# Reviewing an antibody Fv against a Glomeromycetes reelin domain-containing protein

The starting design is an antibody Fv modelled against a reelin domain-containing protein from Glomeromycetes, possibly just one domain of it.

Target: MKLSVFSFLFHAIFFSSYAYGFYLRDTKIDLYRRDTTIDPNQCTATARESHRSVTVILINEIDYNITYSTHILNWGVWASVACDPSQTIYPSLPINQSETFSAVSNGFLTGTEGKVTFSIDDKKTPPNTFSIYWDNPFSGSNEYSVEMSNTNLYDYQIPPGAGVGDNAVYQVTISKSA

Starting design: VH: QVQLQESGAELVRPGASVKLSCKASGYISPRAWNNWVKQRPGQGLEWIGNIRPDNGYTNYNQKFKDKATLTVDKSSNTAYIQLSSPTSEDSAVYYCTRWQGTKEYWGQGTTLTVSA VL: DIQLTQSPALMSASPGEKVTMTCSASSSVRVAYWYQQKPRSSPKPWIYLTDVLASGVPARFSGSGSGTSYSLTISSMEAEDAATYYCQQTLSRPYTFGGGTKLELK

Backbone model:
Amino acid sequence: MKLSVFSFLFHAIFFSSYAYGFYLRDTKIDLYRRDTTIDPNQCTATARESHRSVTVILINEIDYNITYSTHILNWGVWASVACDPSQTIYPSLPINQSETFSAVSNGFLTGTEGKVTFSIDDKKTPPNTFSIYWDNPFSGSNEYSVEMSNTNLYDYQIPPGAGVGDNAVYQVTISKSA
Amino acid sequence: QVQLQESGAELVRPGASVKLSCKASGYISPRAWNNWVKQRPGQGLEWIGNIRPDNGYTNYNQKFKDKATLTVDKSSNTAYIQLSSPTSEDSAVYYCTRWQGTKEYWGQGTTLTVSA
Amino acid sequence: DIQLTQSPALMSASPGEKVTMTCSASSSVRVAYWYQQKPRSSPKPWIYLTDVLASGVPARFSGSGSGTSYSLTISSMEAEDAATYYCQQTLSRPYTFGGGTKLELK
Repeated sequence: MKLSVFSFLFHAIFFSSYAYGFYLRDTKIDLYRRDTTIDPNQCTATARESHRSVTVILINEIDYNITYSTHILNWGVWASVACDPSQTIYPSLPINQSETFSAVSNGFLTGTEGKVTFSIDDKKTPPNTFSIYWDNPFSGSNEYSVEMSNTNLYDYQIPPGAGVGDNAVYQVTISKSA
Repeated sequence: QVQLQESGAELVRPGASVKLSCKASGYISPRAWNNWVKQRPGQGLEWIGNIRPDNGYTNYNQKFKDKATLTVDKSSNTAYIQLSSPTSEDSAVYYCTRWQGTKEYWGQGTTLTVSA
Repeated sequence: DIQLTQSPALMSASPGEKVTMTCSASSSVRVAYWYQQKPRSSPKPWIYLTDVLASGVPARFSGSGSGTSYSLTISSMEAEDAATYYCQQTLSRPYTFGGGTKLELK
């Protein structure tokens, strides 16, 4: 097996074994997405194994795709690659679909605090955006906020019970405002 | 302390339009959606729709879009449901609910009876 | 519309028995909500987001599930638990309810 066939078979195995597209960059193999049928409670279940976690179920009820833009993790890490919003919301969150992401504490006497920013593919200049902020501290109350660039066009809904406990869950629906 | 106070029981004849109210007391954000839920005896619960008090934007269950009209008076923090051309199938208890933060508030319900 | 089917429609339990009732969705709903209703009263929020107990709900209640299948469990039945329980989904409008499970004291 001295052929470049060995390297070729390695790439082919990765493409076929994961049932999803690989992104190949230089000589590295990167996982850009998992199976689109992943049960979002896999992410929640993984997150609940930590002392502190935040899980966001993001629901798109507007007429446009939602694209991951950026994030800040002041405390904690993503619960896994399958819980990283840059991976779970890729290439975008389509109209009328939902996806999940989760952050967890990663140290002694720590929690998780972060923010994820998304853009709305509404063809506006500048693009409309929203961000979801959470703080699930080791000690003290959980906090969250949702900020939107244009509350005249877009709004959010969070059903009751959000943000309770050490393993907090937020179901965040992005909706039309008018 | 937040409370939702619904209007009193109504007895109406078929076809006589009726308007039910739900007044919020205590602090509730004008962006907290007001939902309406119907319960017929033995039929369980049906979501009718919701309305956002600050701008009057509505979402309707398609089943009710020609039956129910949701409105709001934000100055009095009161939501309304108007039922057009009521029939005996509209005889039910109507609940209003509000979603605010981690809590869900329910009114006591208004019984509507449409006499044949 | 996402349909929720509750099972059983009617059940009985003696004090101290474990009670489990189910809510089945026609497609994945991510989380489920549960309400308790007694005669002549409005529904009361009981379990949020599948497994978060509402304020004042006794610890003998728990919720679980994922995807299309959700459950409410009472670890040890008490007389005050006799009521009708409804599930609801909030993933997709209309935010539909299940048909209810009536739990009676045996």

Binder residues carry H: or L: for the heavy or light chain, target residues have no prefix, and numbering is sequential along each chain. All structures and binding changes here are computed predictions, not measurements.

CDR-H3 and the light chain meet around the target's P159–G161 loop. CDR-H1 and CDR-H2 reach D155, Q157 and the C-terminal tail, while CDR-L1 and CDR-L3 lie against neighbouring strands. Each round modifies the working design, the best so far, and is compared with it.

## Round 1: L:R93F

L:R93, in CDR-L3, packs against E61 and forms a salt bridge with it. Phenylalanine leaves predicted affinity about the same and is not kept. It retains the packing and hydrogen-bonds to E61 through its backbone, so the salt bridge seems replaceable.

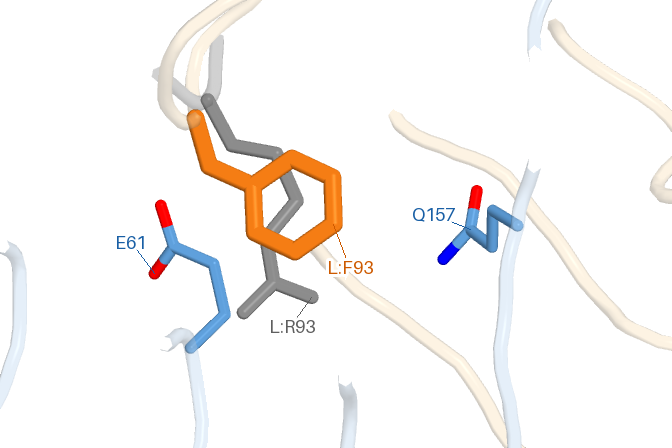
L:R93F beside E61 and Q157, with the old side chain gray, the new one orange and target residues blue. Dashes in these pictures mark polar contacts in a single prediction; some don't hold up in repeat predictions, and the text doesn't count them.

## Round 2: L:R30Y/L:Y48V

L:R30, in CDR-L1, lies across P40, I57 and S98 and hydrogen-bonds to S98; framework residue L:Y48 rests on P160 and G161. The modelled interaction gets weaker, and the pair is dropped. Tyrosine reaches T100 but loses the bond to the S98 backbone, while valine loses P160. Either could be responsible.

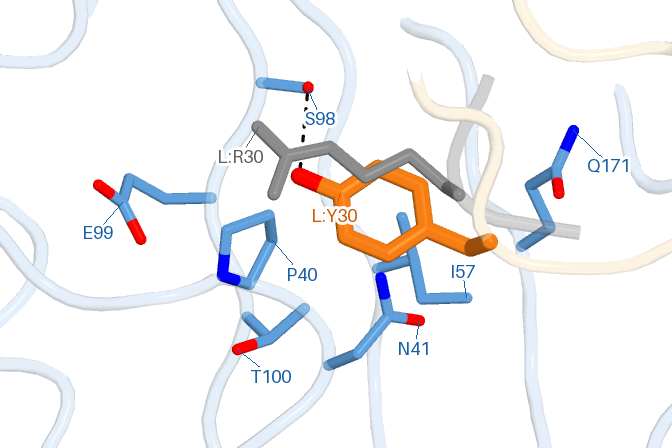
L:R30Y with P40, I57, S98 and T100.

## Round 3: L:Y33R/L:L49F

L:Y33, in CDR-L1, packs on P159 and P160 and hydrogen-bonds to the P160 backbone. L:L49, in CDR-L2, touches G161 and V169. Together the replacements are expected to reduce affinity sharply, and neither stays. Phenylalanine adds A162, and arginine keeps the hydrogen bond but not the proline packing, a plausible though unisolated cause.

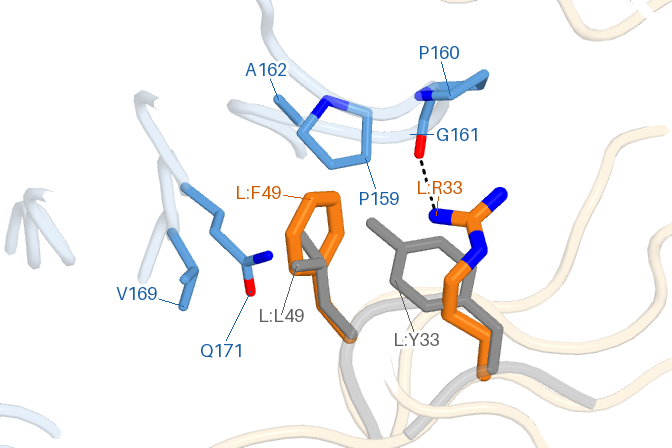
L:Y33R/L:L49F around P159, P160, G161, A162 and V169.

## Round 4: L:R30W

L:R30, which covers P40, I57 and S98, now changes alone. The modelled interaction gets stronger, and L:R30W enters the working design. Tryptophan keeps that packing and a hydrogen bond to S98 while extending over E99 and T100. Its broad ring probably covers this strand surface better than a flexible arginine.

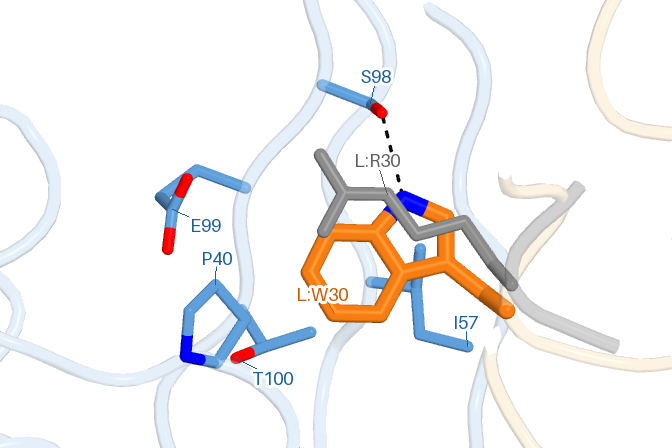
L:R30W with P40, I57, S98, E99 and T100.

## Round 5: L:V31I

L:V31, next along CDR-L1, only grazes I57 and Q171. Isoleucine makes the modelled interaction much weaker, so valine stays. The new side chain packs on Q171, which does not explain the loss; there may simply be no room for another carbon.

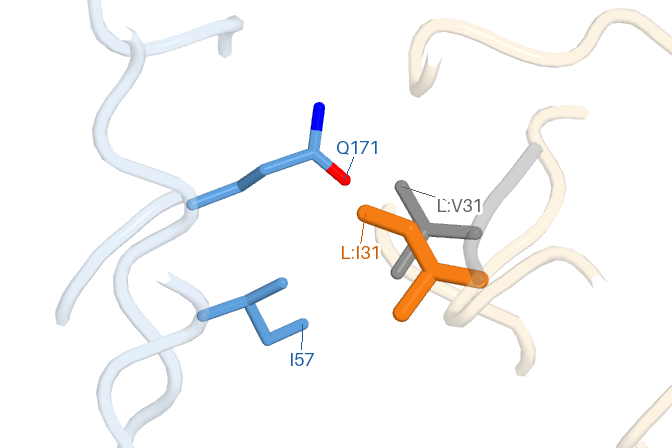
L:V31I near I57 and Q171.

## Round 6: H:W33L

H:W33, in CDR-H1, packs against Q157. Leucine is expected to enhance affinity and is carried forward. It hardly reaches Q157, and L:Y33 loses P159, but nearby H:R31 now packs on Y156 and hydrogen-bonds to its backbone. The smaller side chain may let the loop settle closer.

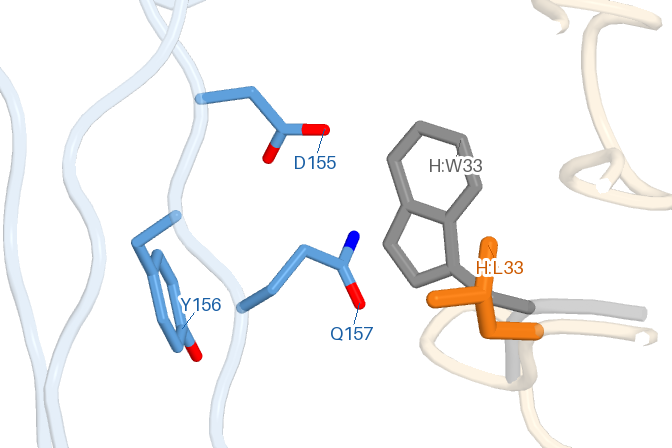
H:W33L beside D155, Y156 and Q157.

## Round 7: L:Y48W/L:L91M

L:Y48 sits on P160 and G161, and L:L91, in CDR-L3, on I59. With both replaced, the modelled interaction gets weaker, and the working design stands. The new residues keep the same partners, but despite some added packing elsewhere, H:R31 loses Y156 and H:T102 loses its backbone hydrogen bond to G161. The pair may shift how the heavy chain sits.

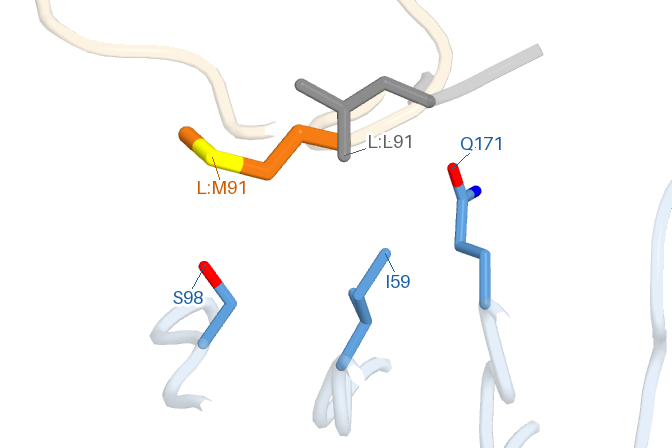
L:L91M near I59, S98 and Q171.

## Round 8: H:Y57K/L:T90V

H:Y57, in CDR-H2, packs on S177 and A178, while L:T90, in CDR-L3, hydrogen-bonds to Q171 through its side chain and backbone. This combination is expected to enhance affinity, and both replacements are adopted. Lysine trades the packing for a hydrogen bond to the K176 backbone. Valine keeps the backbone bond to Q171 and adds nonpolar contact with P159. Either or both could account for the gain.

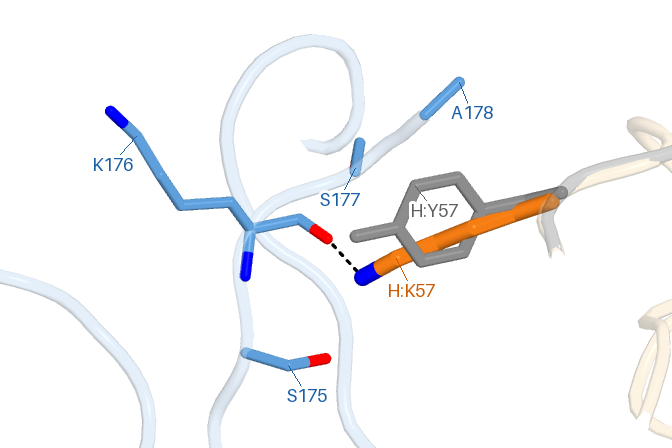
H:Y57K beside S175, K176, S177 and A178.

## Round 9: H:L33W/L:V90H

H:L33 just brushes Q157; L:V90 packs on P159 and bonds to Q171 through its backbone. The modelled interaction gets far weaker with this pair, which is discarded. Tryptophan packs on and hydrogen-bonds to Q157, but histidine leaves P159, L:Y33 stops packing on P160, and H:R31 loses a hydrogen bond to Y156. Added bulk at either site may unseat its neighbours.

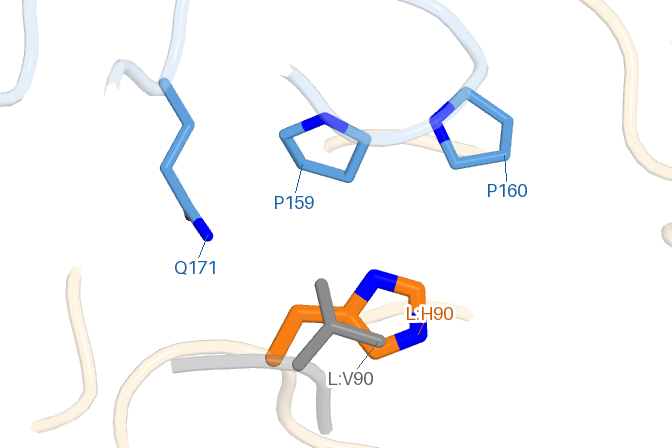
L:V90H with P159, P160 and Q171.

## Round 10: H:N55Y

H:N55, in CDR-H2, has no steady contact with the target in the working design. Predicted affinity is essentially unchanged by tyrosine, so asparagine remains. Tyrosine hydrogen-bonds to D155 and packs on S177, and H:W99 picks up Q157, yet these contacts bring no evident benefit.

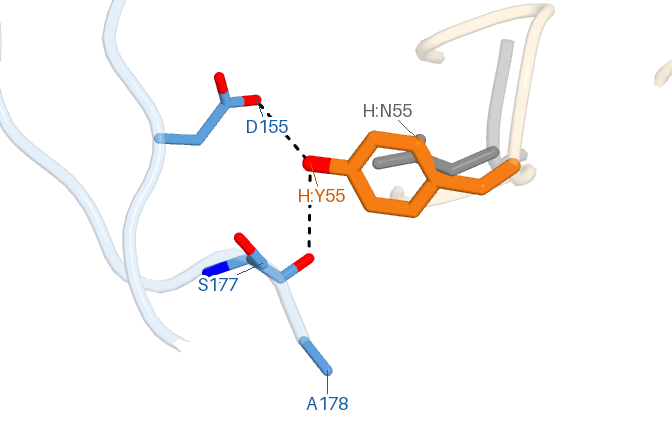
H:N55Y near D155, S177 and A178.

## Round 11: L:Y48H/L:L91R

L:Y48 covers P160 and G161, and L:L91 meets I59. These replacements are expected to reduce affinity and are set aside. Both keep their partners, and arginine adds a hydrogen bond to the N96 backbone, while L:W30 slips off E99. A smaller ring on the loop or a charge beside nonpolar I59 could be the cost.

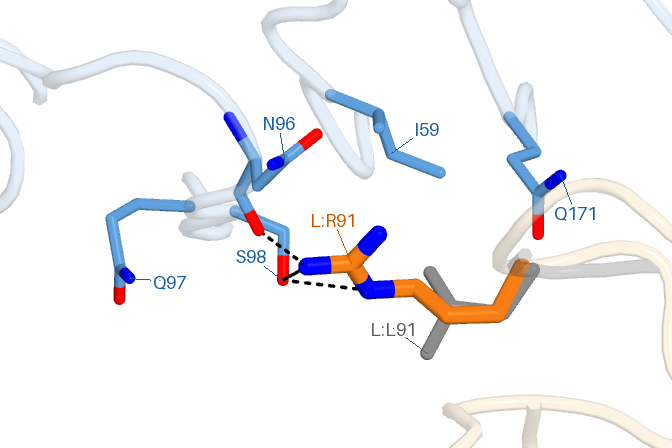
L:L91R with I59, N96 and S98.

## Round 12: L:Y33A

L:Y33 packs on P160 and hydrogen-bonds to its backbone. Cutting it back to alanine makes the modelled interaction weaker, so tyrosine is retained. Alanine has no steady target contact, which suggests that the ring, its hydroxyl or both contribute.

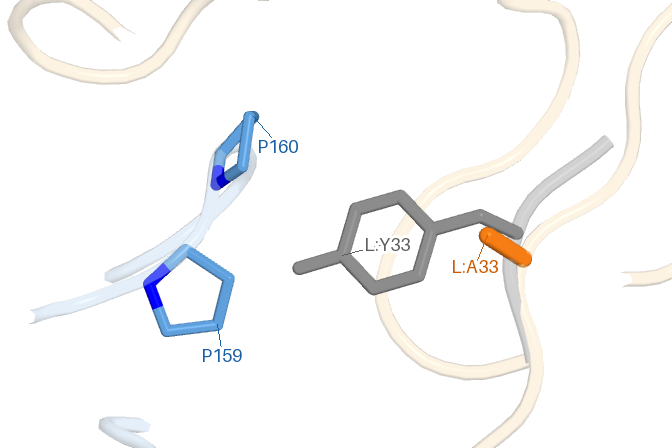
L:Y33A beside P159 and P160.

## Round 13: L:Y33E

The same tyrosine, with its packing and hydrogen bond at P160, becomes glutamate. This is expected to reduce affinity greatly and is not adopted. Glutamate also makes no steady contact but fares worse than alanine, perhaps because it puts an unpaired charge beside the prolines. The arginine result in round 3 is consistent with that.

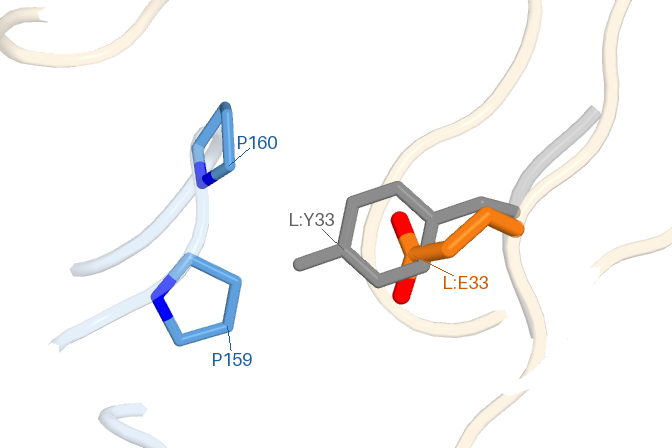
L:Y33E beside P159 and P160.

## Round 14: L:Y48K

L:Y48, lying on P160 and G161, is replaced on its own. The modelled interaction gets much weaker, and tyrosine stays. Lysine touches the same residues, so the contacts alone do not explain the drop. A flexible, charged chain probably fits this uncharged loop less well than a flat ring.

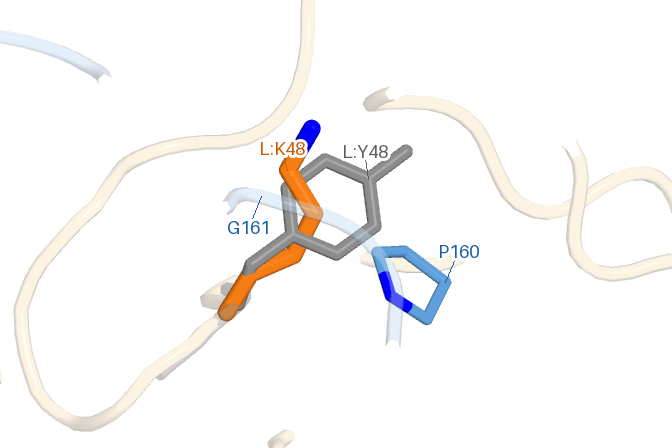
L:Y48K against P160 and G161.

## Round 15: H:R52K

H:R52, in CDR-H2, forms a salt bridge with D155. With lysine the modelled interaction holds about level, and the working design keeps arginine. The bridge survives, suggesting that either positive side chain serves.

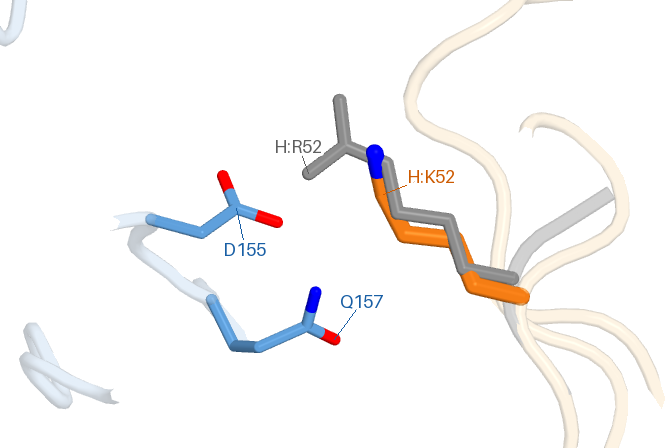
H:R52K near D155 and Q157.

## Round 16: H:R31H/L:Y48R

H:R31 forms a salt bridge with D155 and both packs on and hydrogen-bonds to Y156; L:Y48 rests on P160 and G161. A large reduction in affinity is expected, and the pair is dropped. Histidine still packs on Y156 but loses the hydrogen bonds there, and its link to D155 becomes a plain hydrogen bond. Arginine loses P160. Both changes could contribute.

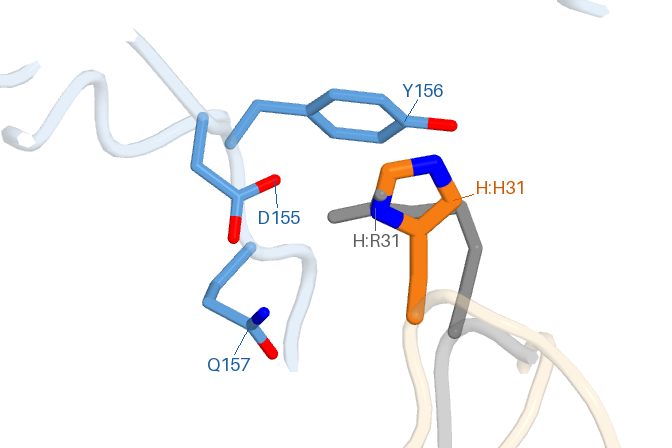
H:R31H with D155, Y156 and Q157.

## The resulting design

The best design is the one from round 8, carrying H:W33L/H:Y57K/L:R30W/L:T90V. Its modelled interaction is far stronger than that of the starting design, and the interface is predicted with confidence.

Final design: VH: QVQLQESGAELVRPGASVKLSCKASGYISPRALNNWVKQRPGQGLEWIGNIRPDNGKTNYNQKFKDKATLTVDKSSNTAYIQLSSPTSEDSAVYYCTRWQGTKEYWGQGTTLTVSA VL: DIQLTQSPALMSASPGEKVTMTCSASSSVWVAYWYQQKPRSSPKPWIYLTDVLASGVPARFSGSGSGTSYSLTISSMEAEDAATYYCQQVLSRPYTFGGGTKLELK

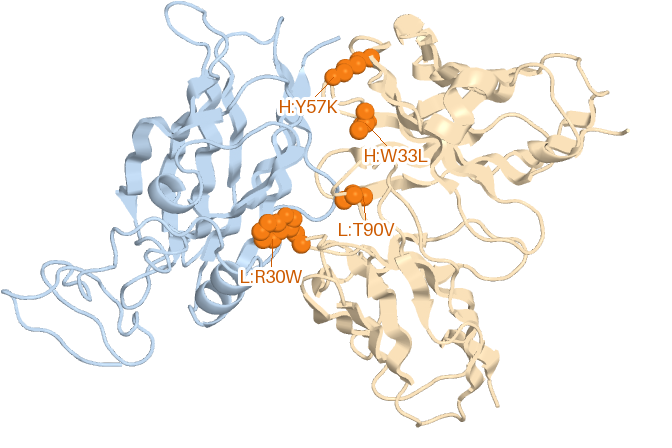
The whole final complex, with the target pale blue, the binder pale orange and side chains that differ from the start as orange spheres.

## What the predictions favor

The target's P159–G161 loop appears central. The predictions favor tyrosine at both L:33 and L:48, supported by H:W99 on the prolines and the H:T102 backbone on G161. Every variant replacing either tyrosine has lower predicted affinity, though several carry a second replacement. Charged side chains there are especially worth avoiding.

The surface formed by P40, I57 and S98–T100 favors tryptophan at L:30, while neighbouring L:31 does better with valine than isoleucine. Near Q157, leucine at H:33 is preferred to tryptophan, perhaps because it lets H:R31 reach Y156. H:K57 at the tail and compact, nonpolar L:V90 at P159 are favored as a pair.

D155 is met by H:R31 and by either arginine or lysine at H:52. H:55 and L:93 each accept an aromatic residue without predicted gain. Extra contacts alone are a poor guide: the predictions favor broad coverage of the strand surface, tyrosines on the proline loop and modest bulk at the positions beside them.